The surface this nanobody covers runs across several strands and a neighbouring helix of an ACT domain-containing protein from Thermoplasmata, and it mixes hydrophobic, polar and charged side chains.

Target: MMLQPTCHLKEVAPQMNWGVVEIVPVDASMPGILASVSSIIAKAKISIRQAIVDDFRLSKEPRLFIVTEKPLPGSMISRIRQSKGVKAVISY

Starting binder: QVQLQESGGGLVQPGGSLRLSCAASGSVSSNAIWGWYRQAPGKQREPVAISLSGSNTDYAEPVKGRFTISRDNAQNKVYLQMNSLKPEDTAVYYCWLYQFSQRRASWGQGTQVTVSS

Every structure and outcome here is computed, with no experiment behind it. Each round tests swaps against the parent sequence, the best design so far. Numbering runs sequentially along each chain and follows no antibody scheme. Target residues are marked as such, and all others are the binder's.

Problem. Trp96 in CDR3 rests against target Val12, while Ser101 has no lasting contact. Good or bad for predicted binding: W96D with S101N?

Solution. Bad, and the parent stays. The variant cannot be placed reliably, so its contacts are unknown. A plausible cause is the trade of a large hydrophobic ring for a charge that is costly to bury.

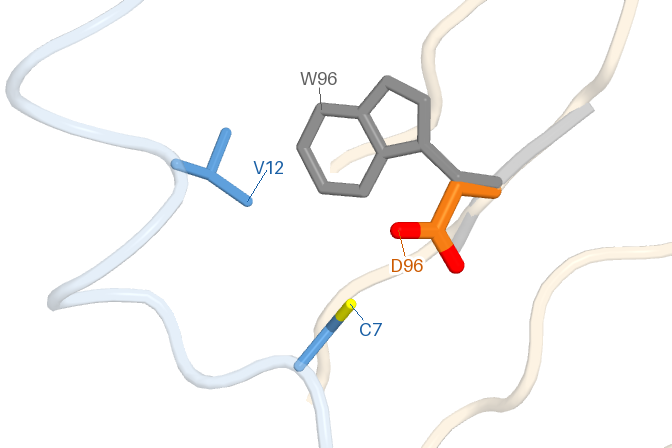
W96D overlaid on the parent's pose near target Cys7 and Val12, with the old side chain gray, the new one orange and target residues blue. These views use one predicted model apiece and draw its polar contacts as dashes; the text counts only contacts that most of the models share.

Problem. Arg104 in CDR3 lies against target Thr6, and Ser101 has no partner. Is predicted binding preserved in the variant with S101N and R104F?

Solution. Yes, essentially preserved, and the parent stays. Phe104 also meets target Thr6, Asn101 remains free, and Trp107 gains a hydrogen bond to the backbone of target Pro5. Position 104 apparently does not need its charge.

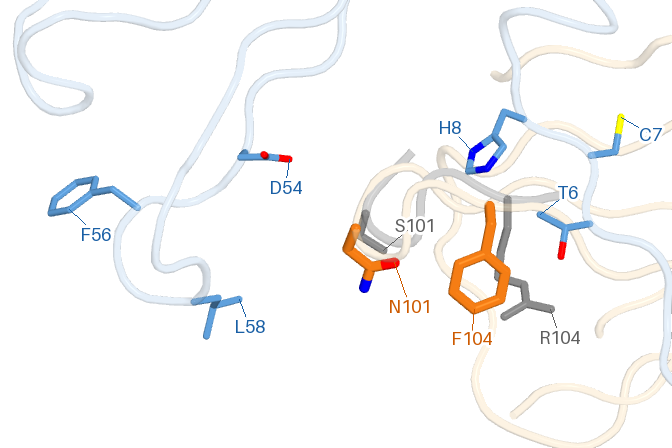
R104F and S101N with target Thr6, Cys7, His8 and Asp54.

Problem. Asn56 in CDR2 hydrogen-bonds to the backbone of target Arg49, and Arg104 still touches target Thr6. Would N56D with R104S be a predicted gain or loss?

Solution. A gain, and both swaps carry forward. Asp56 forms a salt bridge with target Arg49, while Ser104 holds no steady contact. Arg103 trades its bridge to target Glu22 for one to target Asp54. An acid facing the target's arginine probably helps, though neither swap is tested alone.

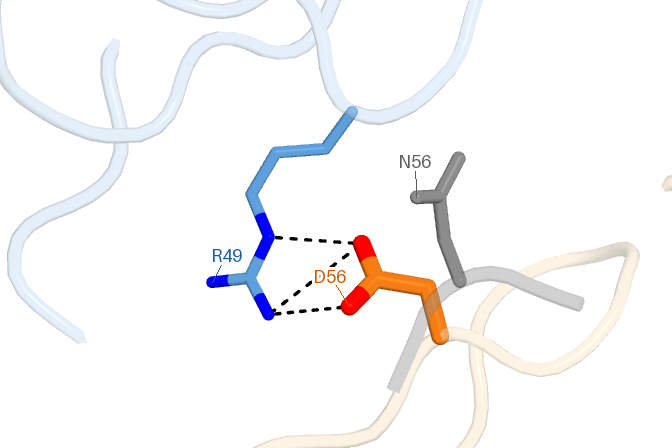
N56D beside target Arg49.

Problem. Ser55 in CDR2 has no regular partner, and Tyr98 in CDR3 leans on target Leu9. How would modelled binding shift with S55D and Y98L?

Solution. It would probably strengthen greatly, and both swaps join the parent sequence. Asp55 remains free and Leu98 keeps target Leu9. Tyr37 and Trp96 now reach target Met16, although Leu52 leaves target Trp18. Leucine may let the hydrophobic surfaces settle closer, or the added acid may attract target Arg49 from a distance.

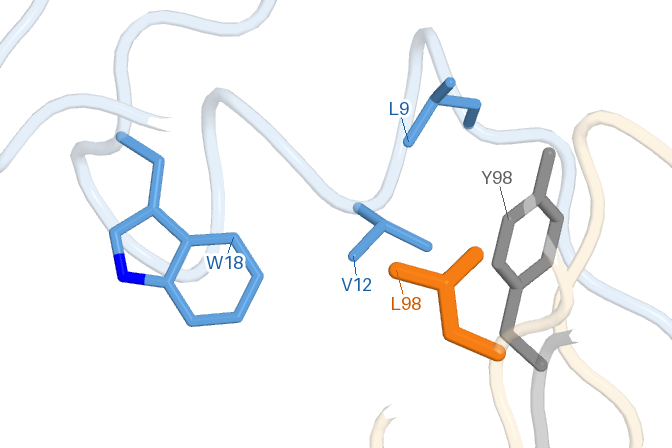
Y98L among target Leu9, Val12 and Trp18.

Problem. Thr57 in CDR2 only grazes target Arg49. Arg103 in CDR3 now lies against target Leu9 and Phe65, pairs backbones with that leucine, and bridges to target Glu22, close to the like charge of target Arg63. If the parent acquires T57P and R103L, which way does predicted binding move?

Solution. Steeply downward, most likely, so neither is kept. Leu103 retains the backbone bond and touches target His8 and Phe65, but cannot form a salt bridge. Pro57 makes no lasting contact, and Asp55 replaces Asp56 in bridging to target Arg49. The lost charge or proline's backbone constraint could be responsible.

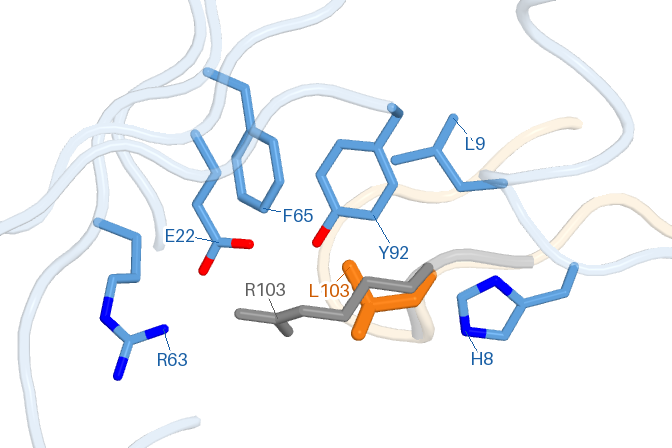
R103L with target His8, Leu9, Glu22, Arg63 and Phe65.

Problem. In CDR2, Leu52 sits against target Arg49 and Gln50, and Ser53 hydrogen-bonds to that glutamine through both backbone and side chain. Good or bad for computed binding: L52V with S53I?

Solution. Very bad, and the parent stands. Both new side chains touch target Gln50, but position 53's hydrogen bonds vanish and Val52 misses target Arg49. Two adjacent beta-branched hydrophobic residues probably suit this polar spot poorly.

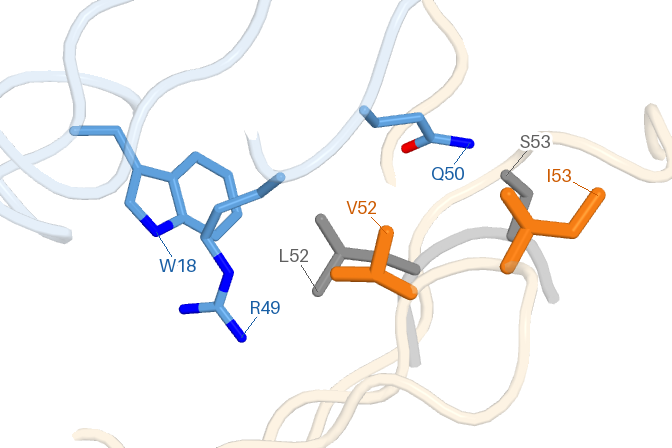
L52V and S53I with target Trp18, Arg49 and Gln50.

Problem. Ser53 again starts bonded to target Gln50, and Leu98 touches target Leu9. Is predicted binding preserved with S53N and L98V?

Solution. No, it is sharply reduced, and both are dropped. Asn53 keeps only the backbone bond. Val98 still meets target Leu9, but Arg103 no longer packs against target Leu9 or Phe65. Serine's small hydroxyl may fit best, or the shorter valine may unsettle CDR3.

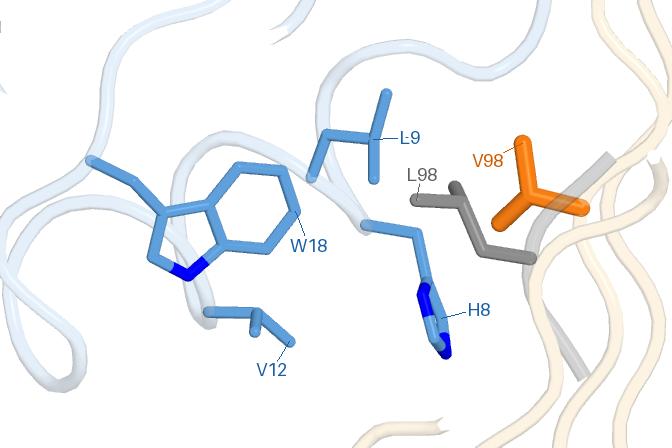
L98V with target His8, Leu9, Val12 and Trp18.

Problem. Asp56 bridges to target Arg49, while Arg103 engages target Leu9, Glu22 and Phe65. Would D56E with R103H be a gain or a loss in the model?

Solution. A large loss, leaving the parent unchanged. Glu56 keeps its bridge, but His103 merely brushes the target. The binder shifts, taking Asn31 off target Ile52 and Ile33 off target Trp18. Histidine, shorter and mostly neutral, probably cannot replace arginine, though the longer acid may contribute.

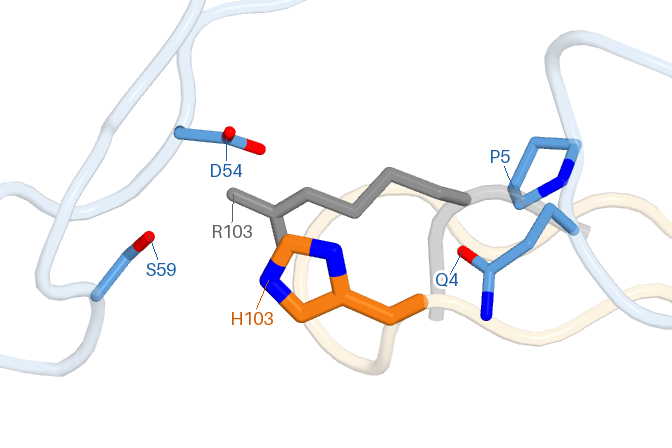
R103H near target Gln4, Pro5, Asp54 and Ser59, with the old binder overlaid on the new pose.

Problem. Neither Trp34 in CDR1 nor Ser101 in CDR3 steadily touches the target. How would predicted binding shift with W34M and S101N?

Solution. It would probably strengthen, and both swaps enter the parent sequence. Neither new residue finds a steady partner. Elsewhere, Val2 and Tyr37 gain hydrogen bonds to target Gln4 and Gln15 respectively, Leu52 trades target Gln50 for target Trp18, and Ser53 loses its side-chain bond. The contacts offer no clear explanation, so the effect may be indirect.

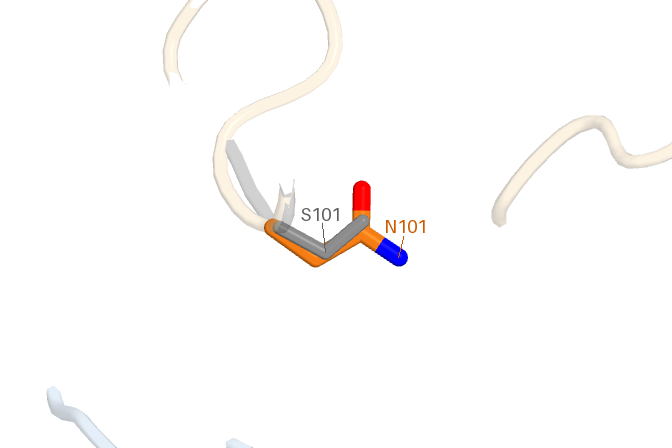
S101N, with no target residue near enough to draw.

Problem. Ile33 in CDR1 nestles against target Trp18 and Gln50, while Ser104 skims target Cys7, His8 and Leu9. Suppose the parent acquires I33L and S104R: where does predicted binding go?

Solution. Downward, most likely, and neither stays. Arg104 reaches target His8, but Leu33 keeps only target Trp18, and Val2 and Leu4 lose their backbone bonds to target Gln4. The altered branching at 33 or the bulk at 104 may disturb how the binder sits.

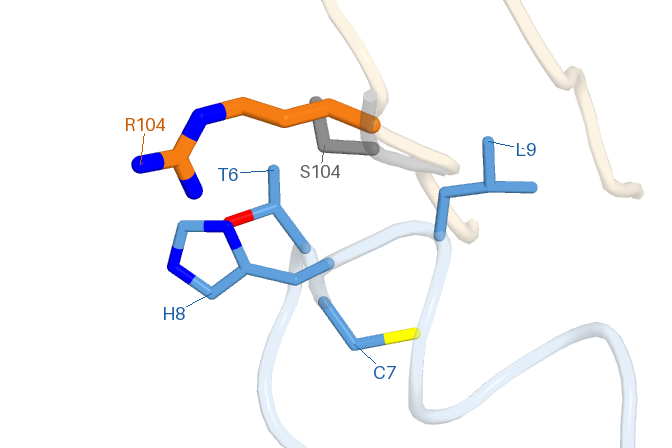
S104R alongside target Thr6, Cys7, His8 and Leu9.

Problem. Asp56 pairs with target Arg49, and Ala105 in CDR3 bonds backbone to backbone with target Cys7. Good or bad for expected binding: D56G with A105I?

Solution. Very bad, so the parent remains. Ile105 keeps the backbone bond and adds contact with target Val12, but Gly56 loses the salt bridge, and Tyr37 its bond to target Gln15. Removing the acid is a likely cost, and isoleucine may also crowd the helix.

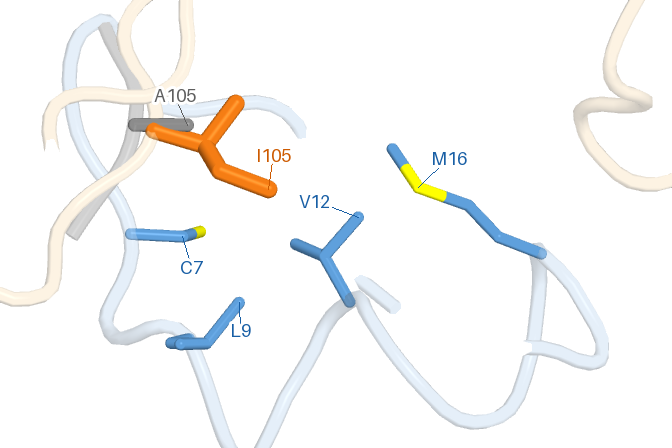
A105I with target Cys7, Leu9, Val12 and Met16.

Problem. Asp58 in CDR2 also bridges to target Arg49, and Ser104 lightly brushes the stretch around target His8. Is modelled binding preserved with D58A and S104A?

Solution. No, it is greatly reduced, and both are discarded. No dependable pose emerges from which to read contacts. Since Ser104 touches so little, losing the charge at 58 seems the likelier cause.

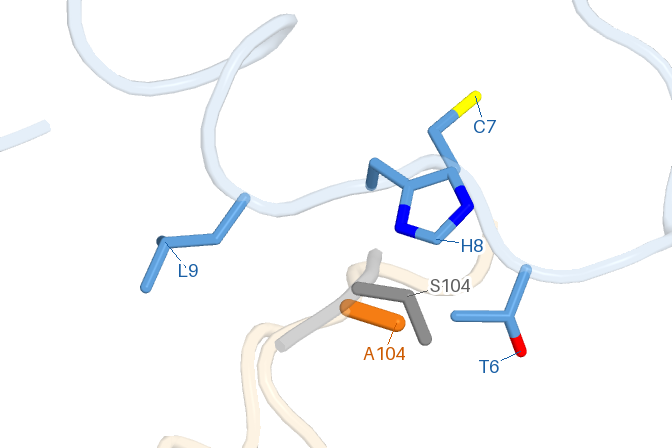
S104A near target Thr6, Cys7, His8 and Leu9.

Problem. Ser104 sits loosely beside that same stretch, where Ala105 pairs with the backbone of target Cys7. Would S104T with A105E be a predicted gain or loss?

Solution. A heavy loss, and the parent holds. Thr104 has no steady partner, and Glu105 touches target His8 but loses the backbone pairing. The binder moves, giving up its bonds to target Gln4 and the bond from Tyr37 to target Gln15. Glutamate may be poorly tolerated so near hydrophobic target residues.

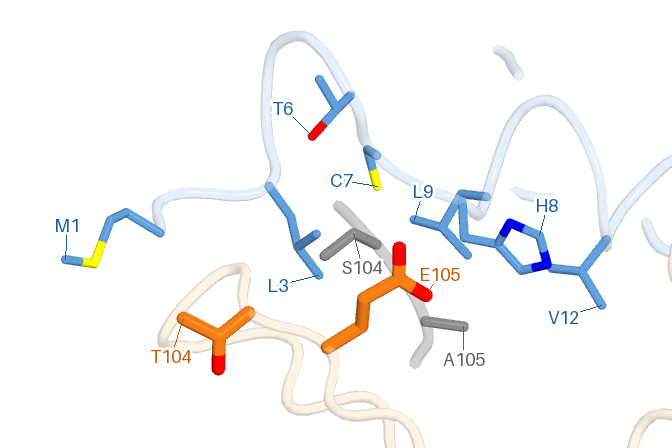
A105E and S104T with target Cys7, His8, Leu9 and Val12.

Problem. Asp56 meets the charge of target Arg49, and Leu98 rests on target Leu9. How would computed binding shift with D56L and L98R?

Solution. It would likely weaken severely, and neither swap is retained. The variant has no trustworthy pose. Chemistry suggests two penalties: leucine cannot make the salt bridge, and arginine brings charge into a hydrophobic patch.

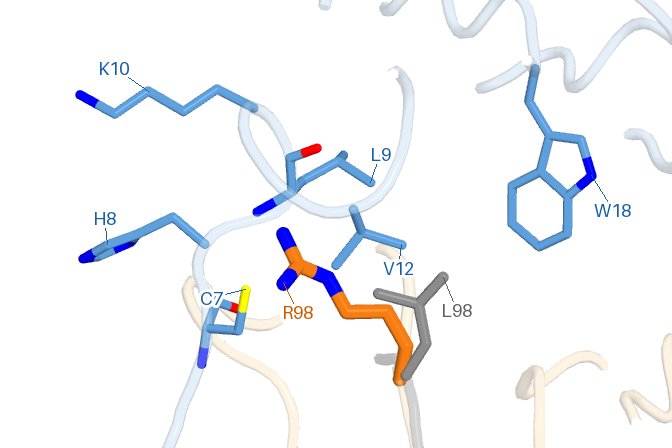
L98R overlaid on the parent's pose near target Leu9, Lys10, Val12 and Trp18.

Problem. Asn31 in CDR1 touches target Ile52 and makes a backbone hydrogen bond to target Gln50. Arg103 holds target Leu9, Glu22 and Phe65. If the parent takes N31T and R103L, which way does predicted binding move?

Solution. Downward, most likely, so both are set aside. Thr31 keeps target Ile52 but loses the hydrogen bond. Leu103 again keeps its backbone pairing and meets target His8 and Phe65, without the salt bridge. The repeated pattern suggests that arginine matters here, although it is never replaced alone.

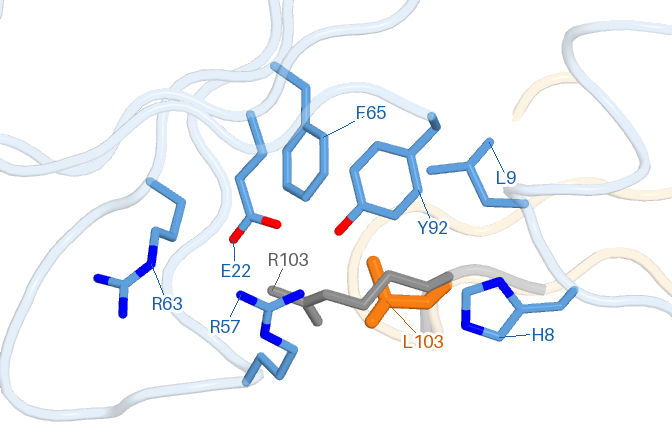
R103L among target His8, Leu9, Glu22, Arg63 and Phe65.

Problem. Leu52 lies against target Trp18 and Arg49, and Asp58 bridges to that arginine. Good or bad for predicted binding: L52Y with D58G?

Solution. Bad, and the parent is kept. Tyr52 retains both contacts and adds a hydrogen bond to target Trp18, while Gly58 has no lasting contact. The missing salt bridge probably outweighs anything tyrosine offers.

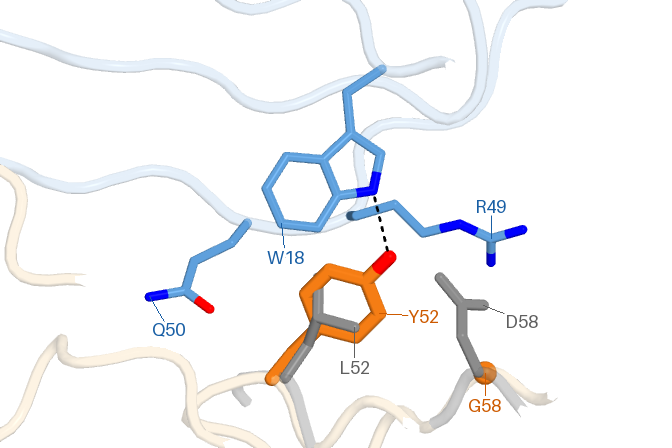
L52Y and D58G with target Trp18, Arg49 and Gln50.

The best design overall comes from round nine and carries W34M, S55D, N56D, Y98L, S101N and R104S. It is predicted to bind far better than the starting nanobody, with a confidently modelled interface.

Final binder: QVQLQESGGGLVQPGGSLRLSCAASGSVSSNAIMGWYRQAPGKQREPVAISLSGDDTDYAEPVKGRFTISRDNAQNKVYLQMNSLKPEDTAVYYCWLLQFNQRSASWGQGTQVTVSS

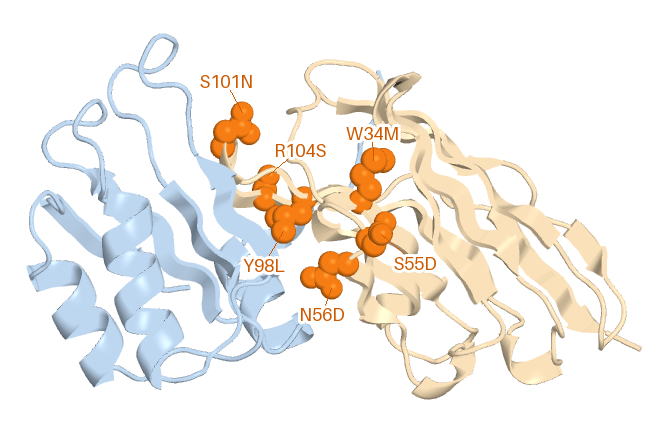
The final complex, with the target pale blue, the binder pale orange and side chains that differ from the start as orange spheres.

So what does this target want? The predictions favor aspartates at 56 and 58 facing target Arg49, and an arginine at 103 that lies along target Leu9 and Phe65 while reaching target Glu22. Every variant that gives up one of these fares worse, though always with a second swap present.

They also favor a close hydrophobic fit, with Trp96 and Leu98 against target Leu9, Val12 and Met16, and Ile33 and Leu52 around target Trp18. Tyr37, Pro47, Ile50, Phe100 and Trp107 extend that surface but are never varied. Backbone hydrogen bonds complete the modelled interface, tying Asn31 and Ser53 to target Gln50, and Arg103, Ala105 and Trp107 to the target's N-terminal stretch. Small residues appear to suit 53 and 105, and serine suffices at 104.

The predictions argue against charge at 96, 98 or 105, against shortening the leucines at 52 and 98, and against accepting a new contact at the price of an established salt bridge.